Q: The target is bacterial phosphopantetheine adenylyltransferase: MKVVYPGMFDPPTYGHLDIIKRAIELFGEVLIFVAENSMKNPLFSAQERIDMLKEITRDIKGVSVSSFSGLLVDEIQKRGIKIVVRGLRAISDFEFEFQMALTNKKMYPELETVFLMTDESHFYLSSSVVKELAELHRYLECFVPEQVLVKLKEKFNG

The starting minibinder is: MSKADELAELYLEIIKKKAKNPEEAYRQFDIPIDGGEFANEKDLKKFLKLFEKFVKELKKKEKQ

Here is the predicted structure of the unmutated complex.
């Protein structure tokens, strides 16, 4: 069954990769759906993020990667996809995630949202934290795959 | 009202109910943004404008 995993992925992290692998185990086929213009100033272009995601998932069967521009609910509906996967890092985020899922279901009644709890070892992994550390020239190998780490170092000269 | 405007207002209302200070507001705002709910520039800018207005109100309350 094909499901969608949407987000910025700016950059991709081990937290994202964990969710992708678990979604493949559960559903067999995952579209990683990269938002093109969801922030004023993303660190990486949409194509750079797609390329990194393709590289870190190249050995995982059932993964496809594409980008979108527009409302997530509209783009999923156009593709006939009925399941959205989201990572849930903290219980404190659940209320917003729940209300957002209900709102999207009003727009697309056949849509179901599946939450995958972030593993404890990846709880603090967010793209924002990764970017903050990179600005200080701190590159933690336990946060991002090697392929992403190389790209981060290139963006910040090293 | 467009679908994008309706979503932006609904998400802002969720933020308003939960966030007591600017830090909490920014954390909540990041959820739909990082999740890719708005992936075109026009819709994102509208949501950002609504959000920034709310953050200004929160900052005024902190001074009181």
């Amino acid at each position: 069954m094909k499901v969608v995993y949407p987000g910025m992925f700016d950059p991709p992290t081990y937290g994202h990769l964990d969710i992708i692998k678990r979604a493949i185990e559960l559903f067999g086929e995952v579209l990683i759906f990269v938002a093109e213009n969801s922030m004023k100033n993303p660190l990486f272009s949409a194509q750079e993020r797609i390329d990194m995601l393709k590289e870190i998932t190249r050995d995982i069967k059932g993964v496809s990667v594409s980008s979108f521009s527009g409302l997530l609910v509209d783009e999923i509906q156009k593709r006939g996809i009925k399941i959205v996967v989201r990572g849930l890092r903290a219980i404190s985020d659940f209320e917003f995630e729940f209300q957002m899922a209900l709102t999207n279901k009003k727009m697309y009644p056949e849509l179901e949202t599946v939450f995958l709890m972030t593993d404890e070892s990846h709880f603090y992994l967010s793209s924002s934290v990764v970017k903050e550390l990179a600005e200080l020239h701190r590159y933690l190998e336990c946060f991002v795959p090697e392929q992403v780490l190389v790209k981060l170092k290139e963006k910040f000269n090293g | 009202m467009s679908k994008a405007d309706e979503l932006a207002e609904l998400y802002l209302e969720i933020i308003k109910k939960k966030a007591k200070n600017p830090e909490e507001a920014y954390r909540q705002f990041d959820i739909p943004i990082d999740g890719g709910e708005f992936a075109n520039e026009k819709d994102l800018k509208k949501f950002l404008k609504l959000f920034e207005k709310f953050v200004k109100e929160l900052k005024k309350k902190e001074k009181q």

A: All structures and effects here are computed predictions, and real binding may differ.

Q: The first round makes K3->R/A39->G in the binder. K3 touches the target's L71 and M107 and pairs with D74, while loop residue A39 rests against its A35, F68 and S69. What happens?

A: The pair is predicted to boost binding and enters the working design. R3 keeps the salt bridge and hydrogen-bonds to M107's backbone. G39 gives up side-chain packing but keeps backbone bonds to the target's N37 and G70. Either change could be responsible.

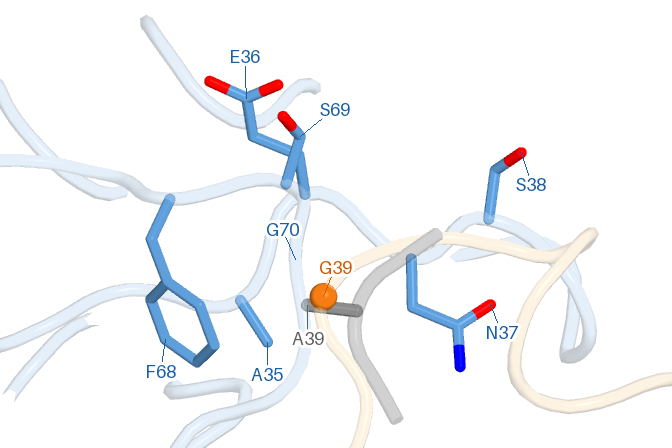
A39->G near target A35, N37 and G70, with the old side chain gray, the new orange and target residues blue. The close-ups each come from a single predicted structure, whose polar contacts are dashed; the text goes by what most predictions agree on, which may be fewer bonds.

Q: What about L7->I/I31->T? L7, in helix 1, touches the target's L71 and M107; I31, in helix 2, meets its D93, F96, E97 and M100.

A: This is predicted to diminish binding sharply and is dropped. No reliable bound arrangement emerges, so disrupted hydrophobic packing is only a guess.

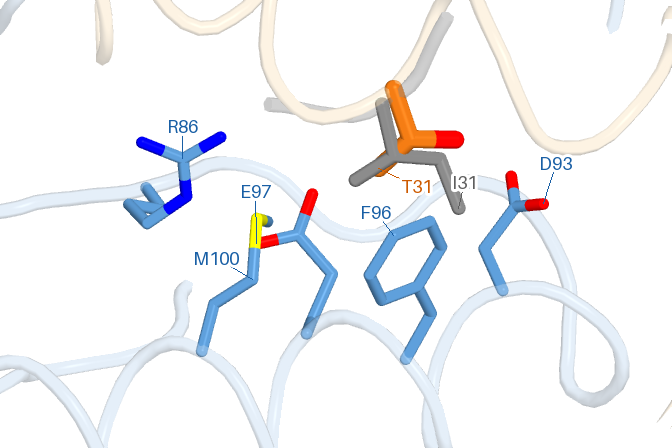
I31->T with target D93, F96, E97 and M100.

Q: And L48->E, where the helix 3 leucine touches the target's M39?

A: Predicted binding hardly moves, so leucine stays. Glutamate also reaches M39, suggesting that this contact does not require leucine.

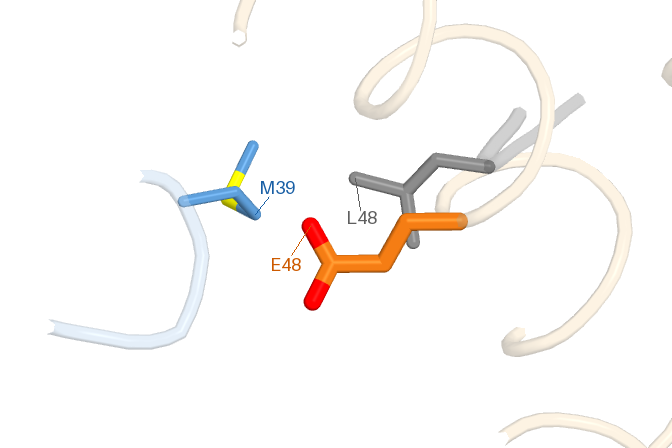
L48->E beside target M39.

Q: Next is Y11->K/E37->A. Both original residues touch the target's M100 and hydrogen-bond to its N104. Y11 also meets target T103, while E37 pairs with R86 and bonds to L72's backbone.

A: Together they are predicted to diminish binding and are discarded. K11 hydrogen-bonds to M100, T103 and N104, but A37 retains only the backbone bond. Losing bulk around M100 may be the cost, though the two effects cannot be separated.

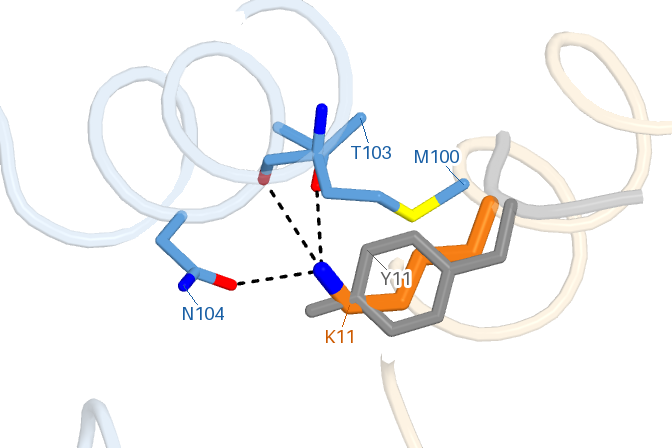
Y11->K among target M100, T103 and N104.

Q: What if E37->M alone replaces that glutamate, with its links to the target's L72, R86, M100 and N104?

A: Methionine is predicted to boost binding and is carried forward. It loses the R86 and N104 bonds, keeps the backbone bond, and lies against both L72 and M100. Hydrophobic packing apparently outweighs charge pairing here.

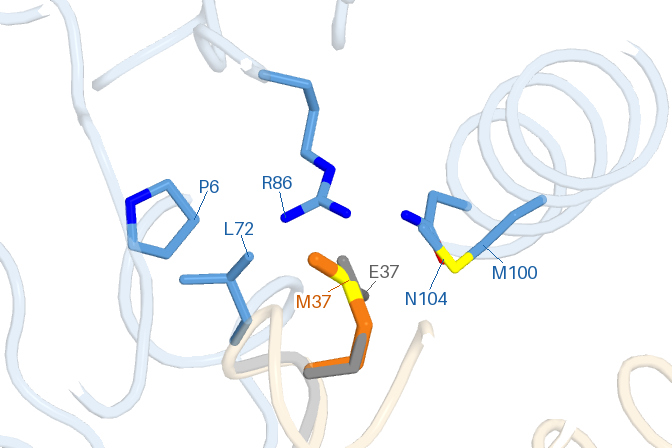
E37->M among target L72, R86, M100 and N104.

Q: L48->E returns, with the leucine now just grazing the target's M39. How does it fare?

A: This time it is predicted to boost binding, and it joins the working design. E48 also only grazes M39, while binder F38 and L44 gain contacts with target N37. Glutamate may suit an exposed helix position, but its own contacts do not explain the differing outcomes.

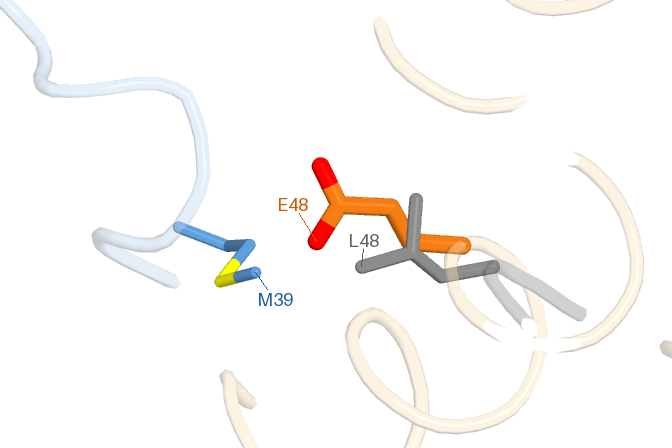
L48->E near target M39.

Q: What does F38->L do? This loop phenylalanine leans on the target's L71, and its backbone bonds to target N37.

A: It is predicted to diminish binding greatly, so F38 stays. Leucine makes only glancing contact, and neighboring G39 loses backbone bonds to the target's E36 and N37. The ring probably helps position the loop.

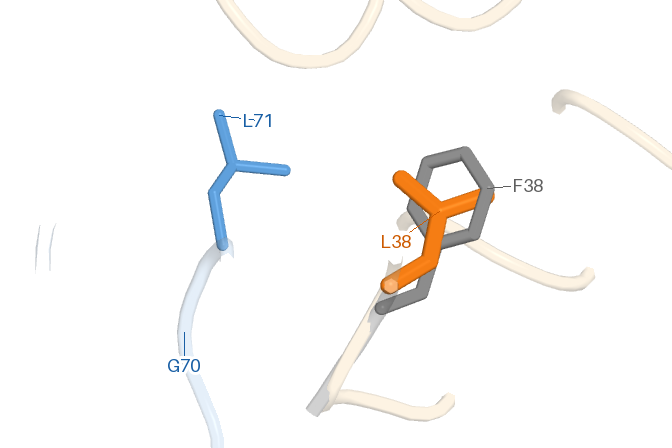
F38->L beside target G70 and L71.

Q: How about K18->L, replacing a helix 1 lysine that forms a salt bridge with the target's E95?

A: A boost in binding is predicted, and the change is kept. Leucine rests against E95 and also F96, plausibly extending the binder's hydrophobic cover over that target ring.

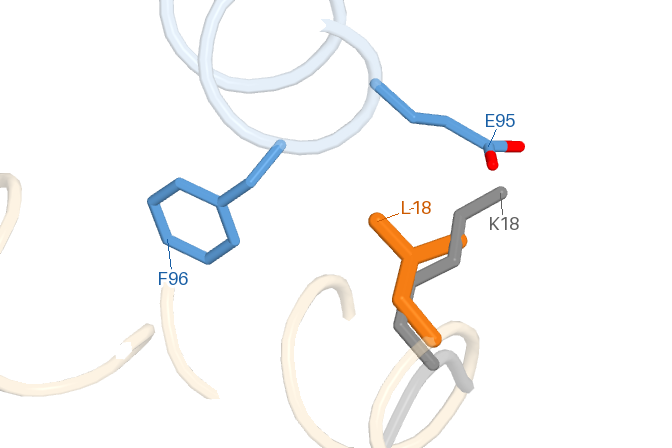
K18->L with target E95 and F96.

Q: Then comes M37->I, where methionine lies against the target's L72 and M100.

A: Isoleucine is predicted to diminish binding, so methionine remains. The backbone bond to L72 survives, but the packing disappears. A shorter, branched side chain probably cannot reach as far.

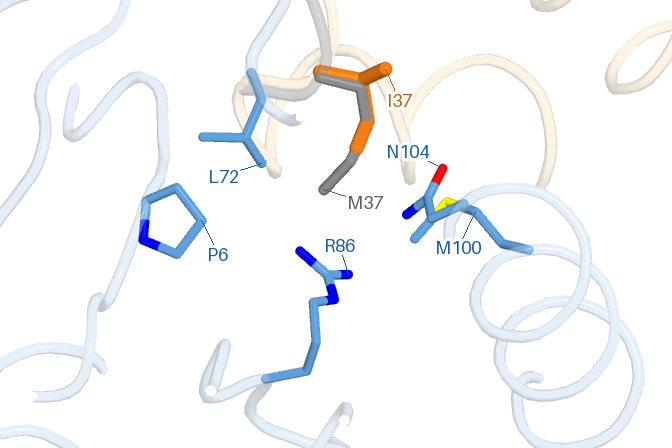
M37->I near target L72 and M100.

Q: What of G39->Y/N40->T? G39 makes backbone bonds to the target's E36, N37 and G70, and N40 bonds to its S69.

A: The pair is predicted to diminish binding severely and is rejected. Tyrosine adds packing, including on target V34, A35 and F68, but the bonds to E36, N37 and S69 vanish. The added bulk seemingly cannot replace close backbone pairing, although neither change is tested alone.

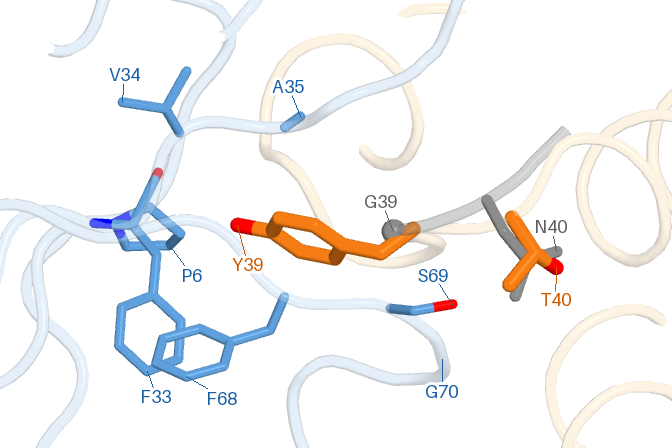
G39->Y/N40->T among target V34, A35, F68, S69 and G70.

Q: And K45->Q, at a helix 3 position with no lasting target contact?

A: Binding is predicted to stay about level, and K45 is retained. Glutamine finds no steady partner either.

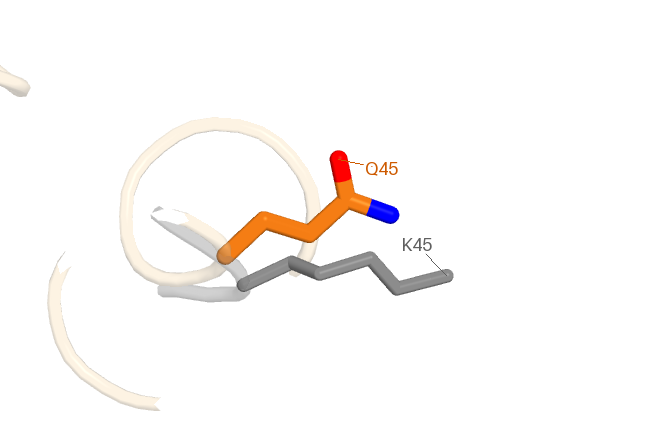
K45->Q, with no target residue near enough to draw.

Q: Does D34->E matter? This helix 2 aspartate bonds through its backbone to the target's M8.

A: It makes little predicted difference and is not adopted. The same bond persists, presumably because it needs no side-chain atoms.

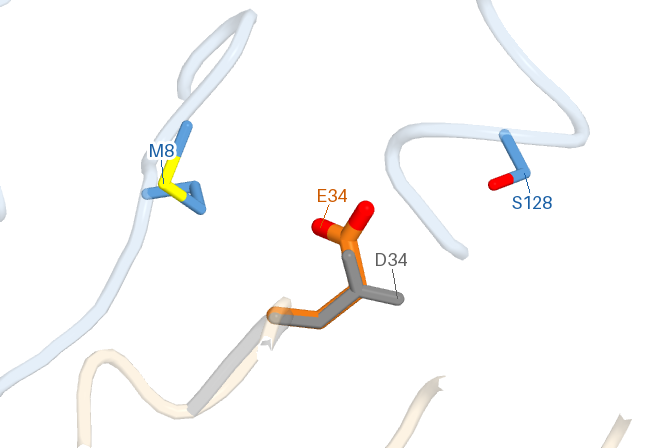
D34->E near target M8 and S128.

Q: What follows from L10->M, where the helix 1 leucine touches the target's T103?

A: Expected binding is much the same, so leucine stays. Methionine additionally reaches target M107, but binder E6 loses contact there, perhaps an even trade.

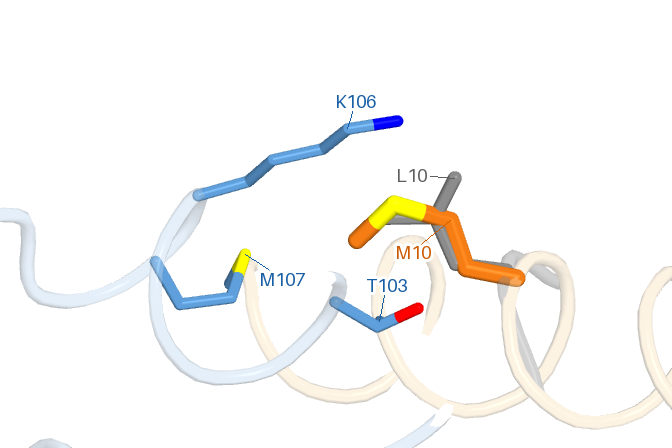
L10->M with target T103, K106 and M107.

Q: And A4->E/L10->T? In helix 1, A4 sits against the target's L71, and L10 against its T103.

A: This round is predicted to diminish binding and is set aside. Both contacts remain, but E4 lies near the target's negatively charged D74. Repulsion is a plausible cause, though threonine may contribute.

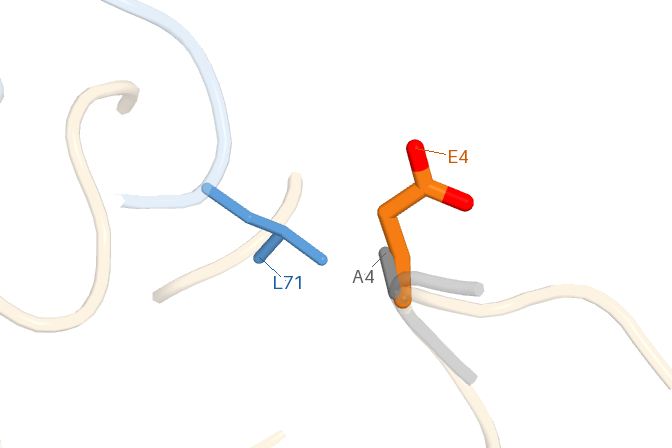
A4->E beside target L71.

Q: What about D34->V, again at the backbone link to the target's M8?

A: Predicted binding is essentially unchanged, and aspartate stays. Valine preserves the link, as glutamate does, suggesting that charge matters little here.

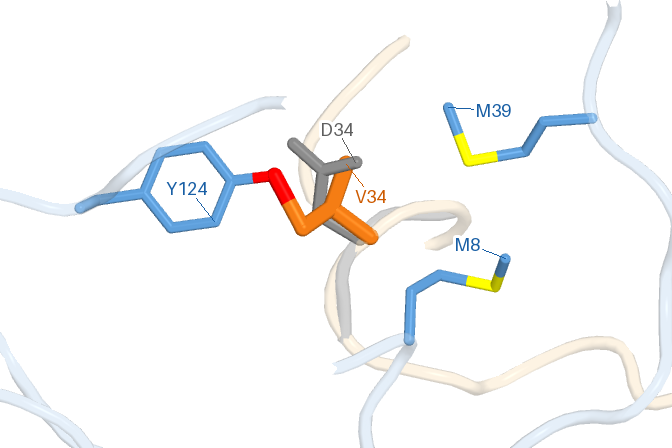
D34->V near target M8, M39 and Y124.

Q: How does G36->I/M37->W fare? Loop residue G36 skims the target's P6, G7, M8, A35, F68 and L72, while M37 contacts its L72 and M100.

A: It is predicted to diminish binding drastically and is dropped. The binder cannot be placed with confidence, leaving no contacts to interpret. Either larger side chain might overcrowd this tight space.

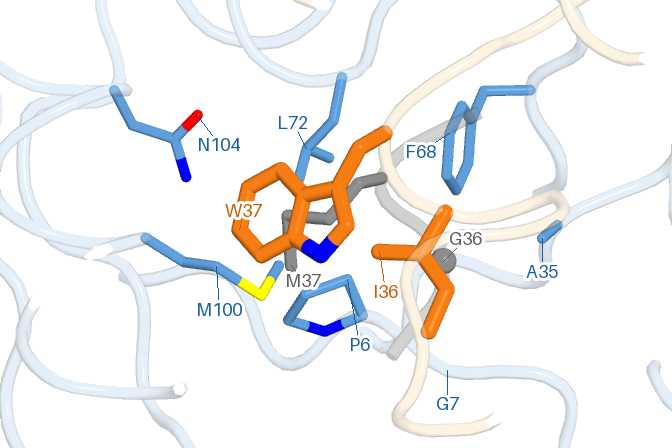
G36->I/M37->W among target P6, A35, F68, L72 and M100.

Q: And I14->A, shortening a helix 1 residue that touches the target's F96 and Q99?

A: No appreciable change in binding is predicted, so isoleucine stays. Alanine still touches both, suggesting that the extra bulk is dispensable.

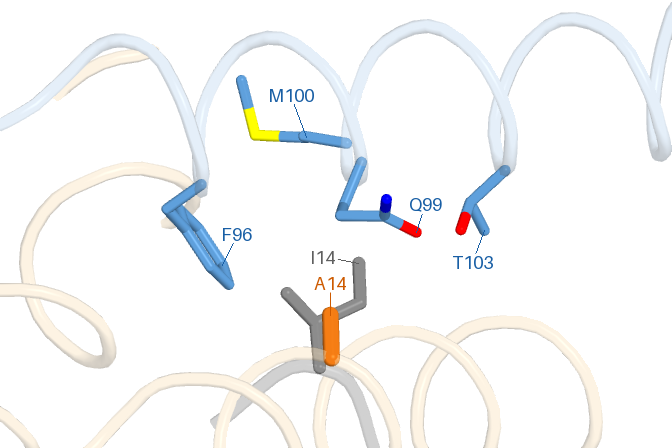
I14->A beside target F96 and Q99.

Q: Which design comes out best overall?

A: The one carrying K3->R/K18->L/E37->M/A39->G/L48->E. Together these changes are predicted to boost binding greatly over the start, and the interface is modelled with confidence.

Its sequence is: MSRADELAELYLEIIKKLAKNPEEAYRQFDIPIDGGMFGNEKDLKKFEKLFEKFVKELKKKEKQ

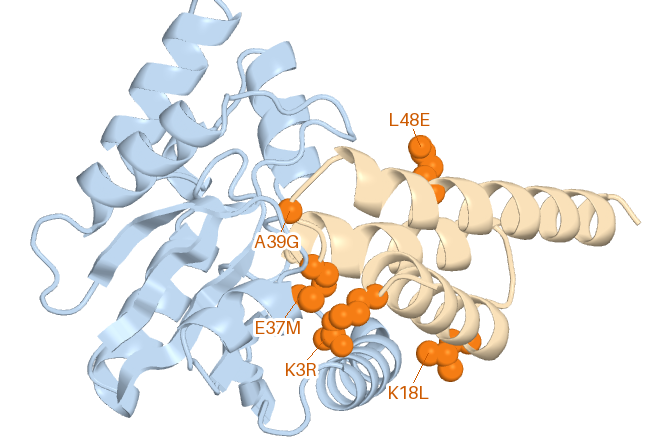
The whole final complex, with the target pale blue, the binder pale orange and side chains that differ from the start as orange spheres.

Q: What does this target want from a binder?

A: The predictions favor a loop at binder positions 37 to 40 that pairs closely with the target's backbone at E36, N37, S69, G70 and L72. Its preferred residues are flexible methionine at 37, reaching target L72 and M100, aromatic phenylalanine at 38 against L71, and glycine and asparagine at 39 and 40.

They also favor hydrophobic cover from the helices. Binder I15, L18, I31 and P32 surround target F96, Y11 meets M100 and T103, and L7 spans L71 and M107. Nearby, binder R3 pairs with target D74, although nonpolar packing beats salt bridges at binder positions 18 and 37. Positions 14, 34 and 45 tolerate the changes tried, and glutamate at 48 helps only in the later setting.

The predictions argue against isoleucine at 37 and leucine at 38. From paired changes, and so less certainly, they also discourage bulky residues at 36, 37 or 39, an acid near target D74, and disturbing the packing at binder positions 7, 11 and 31.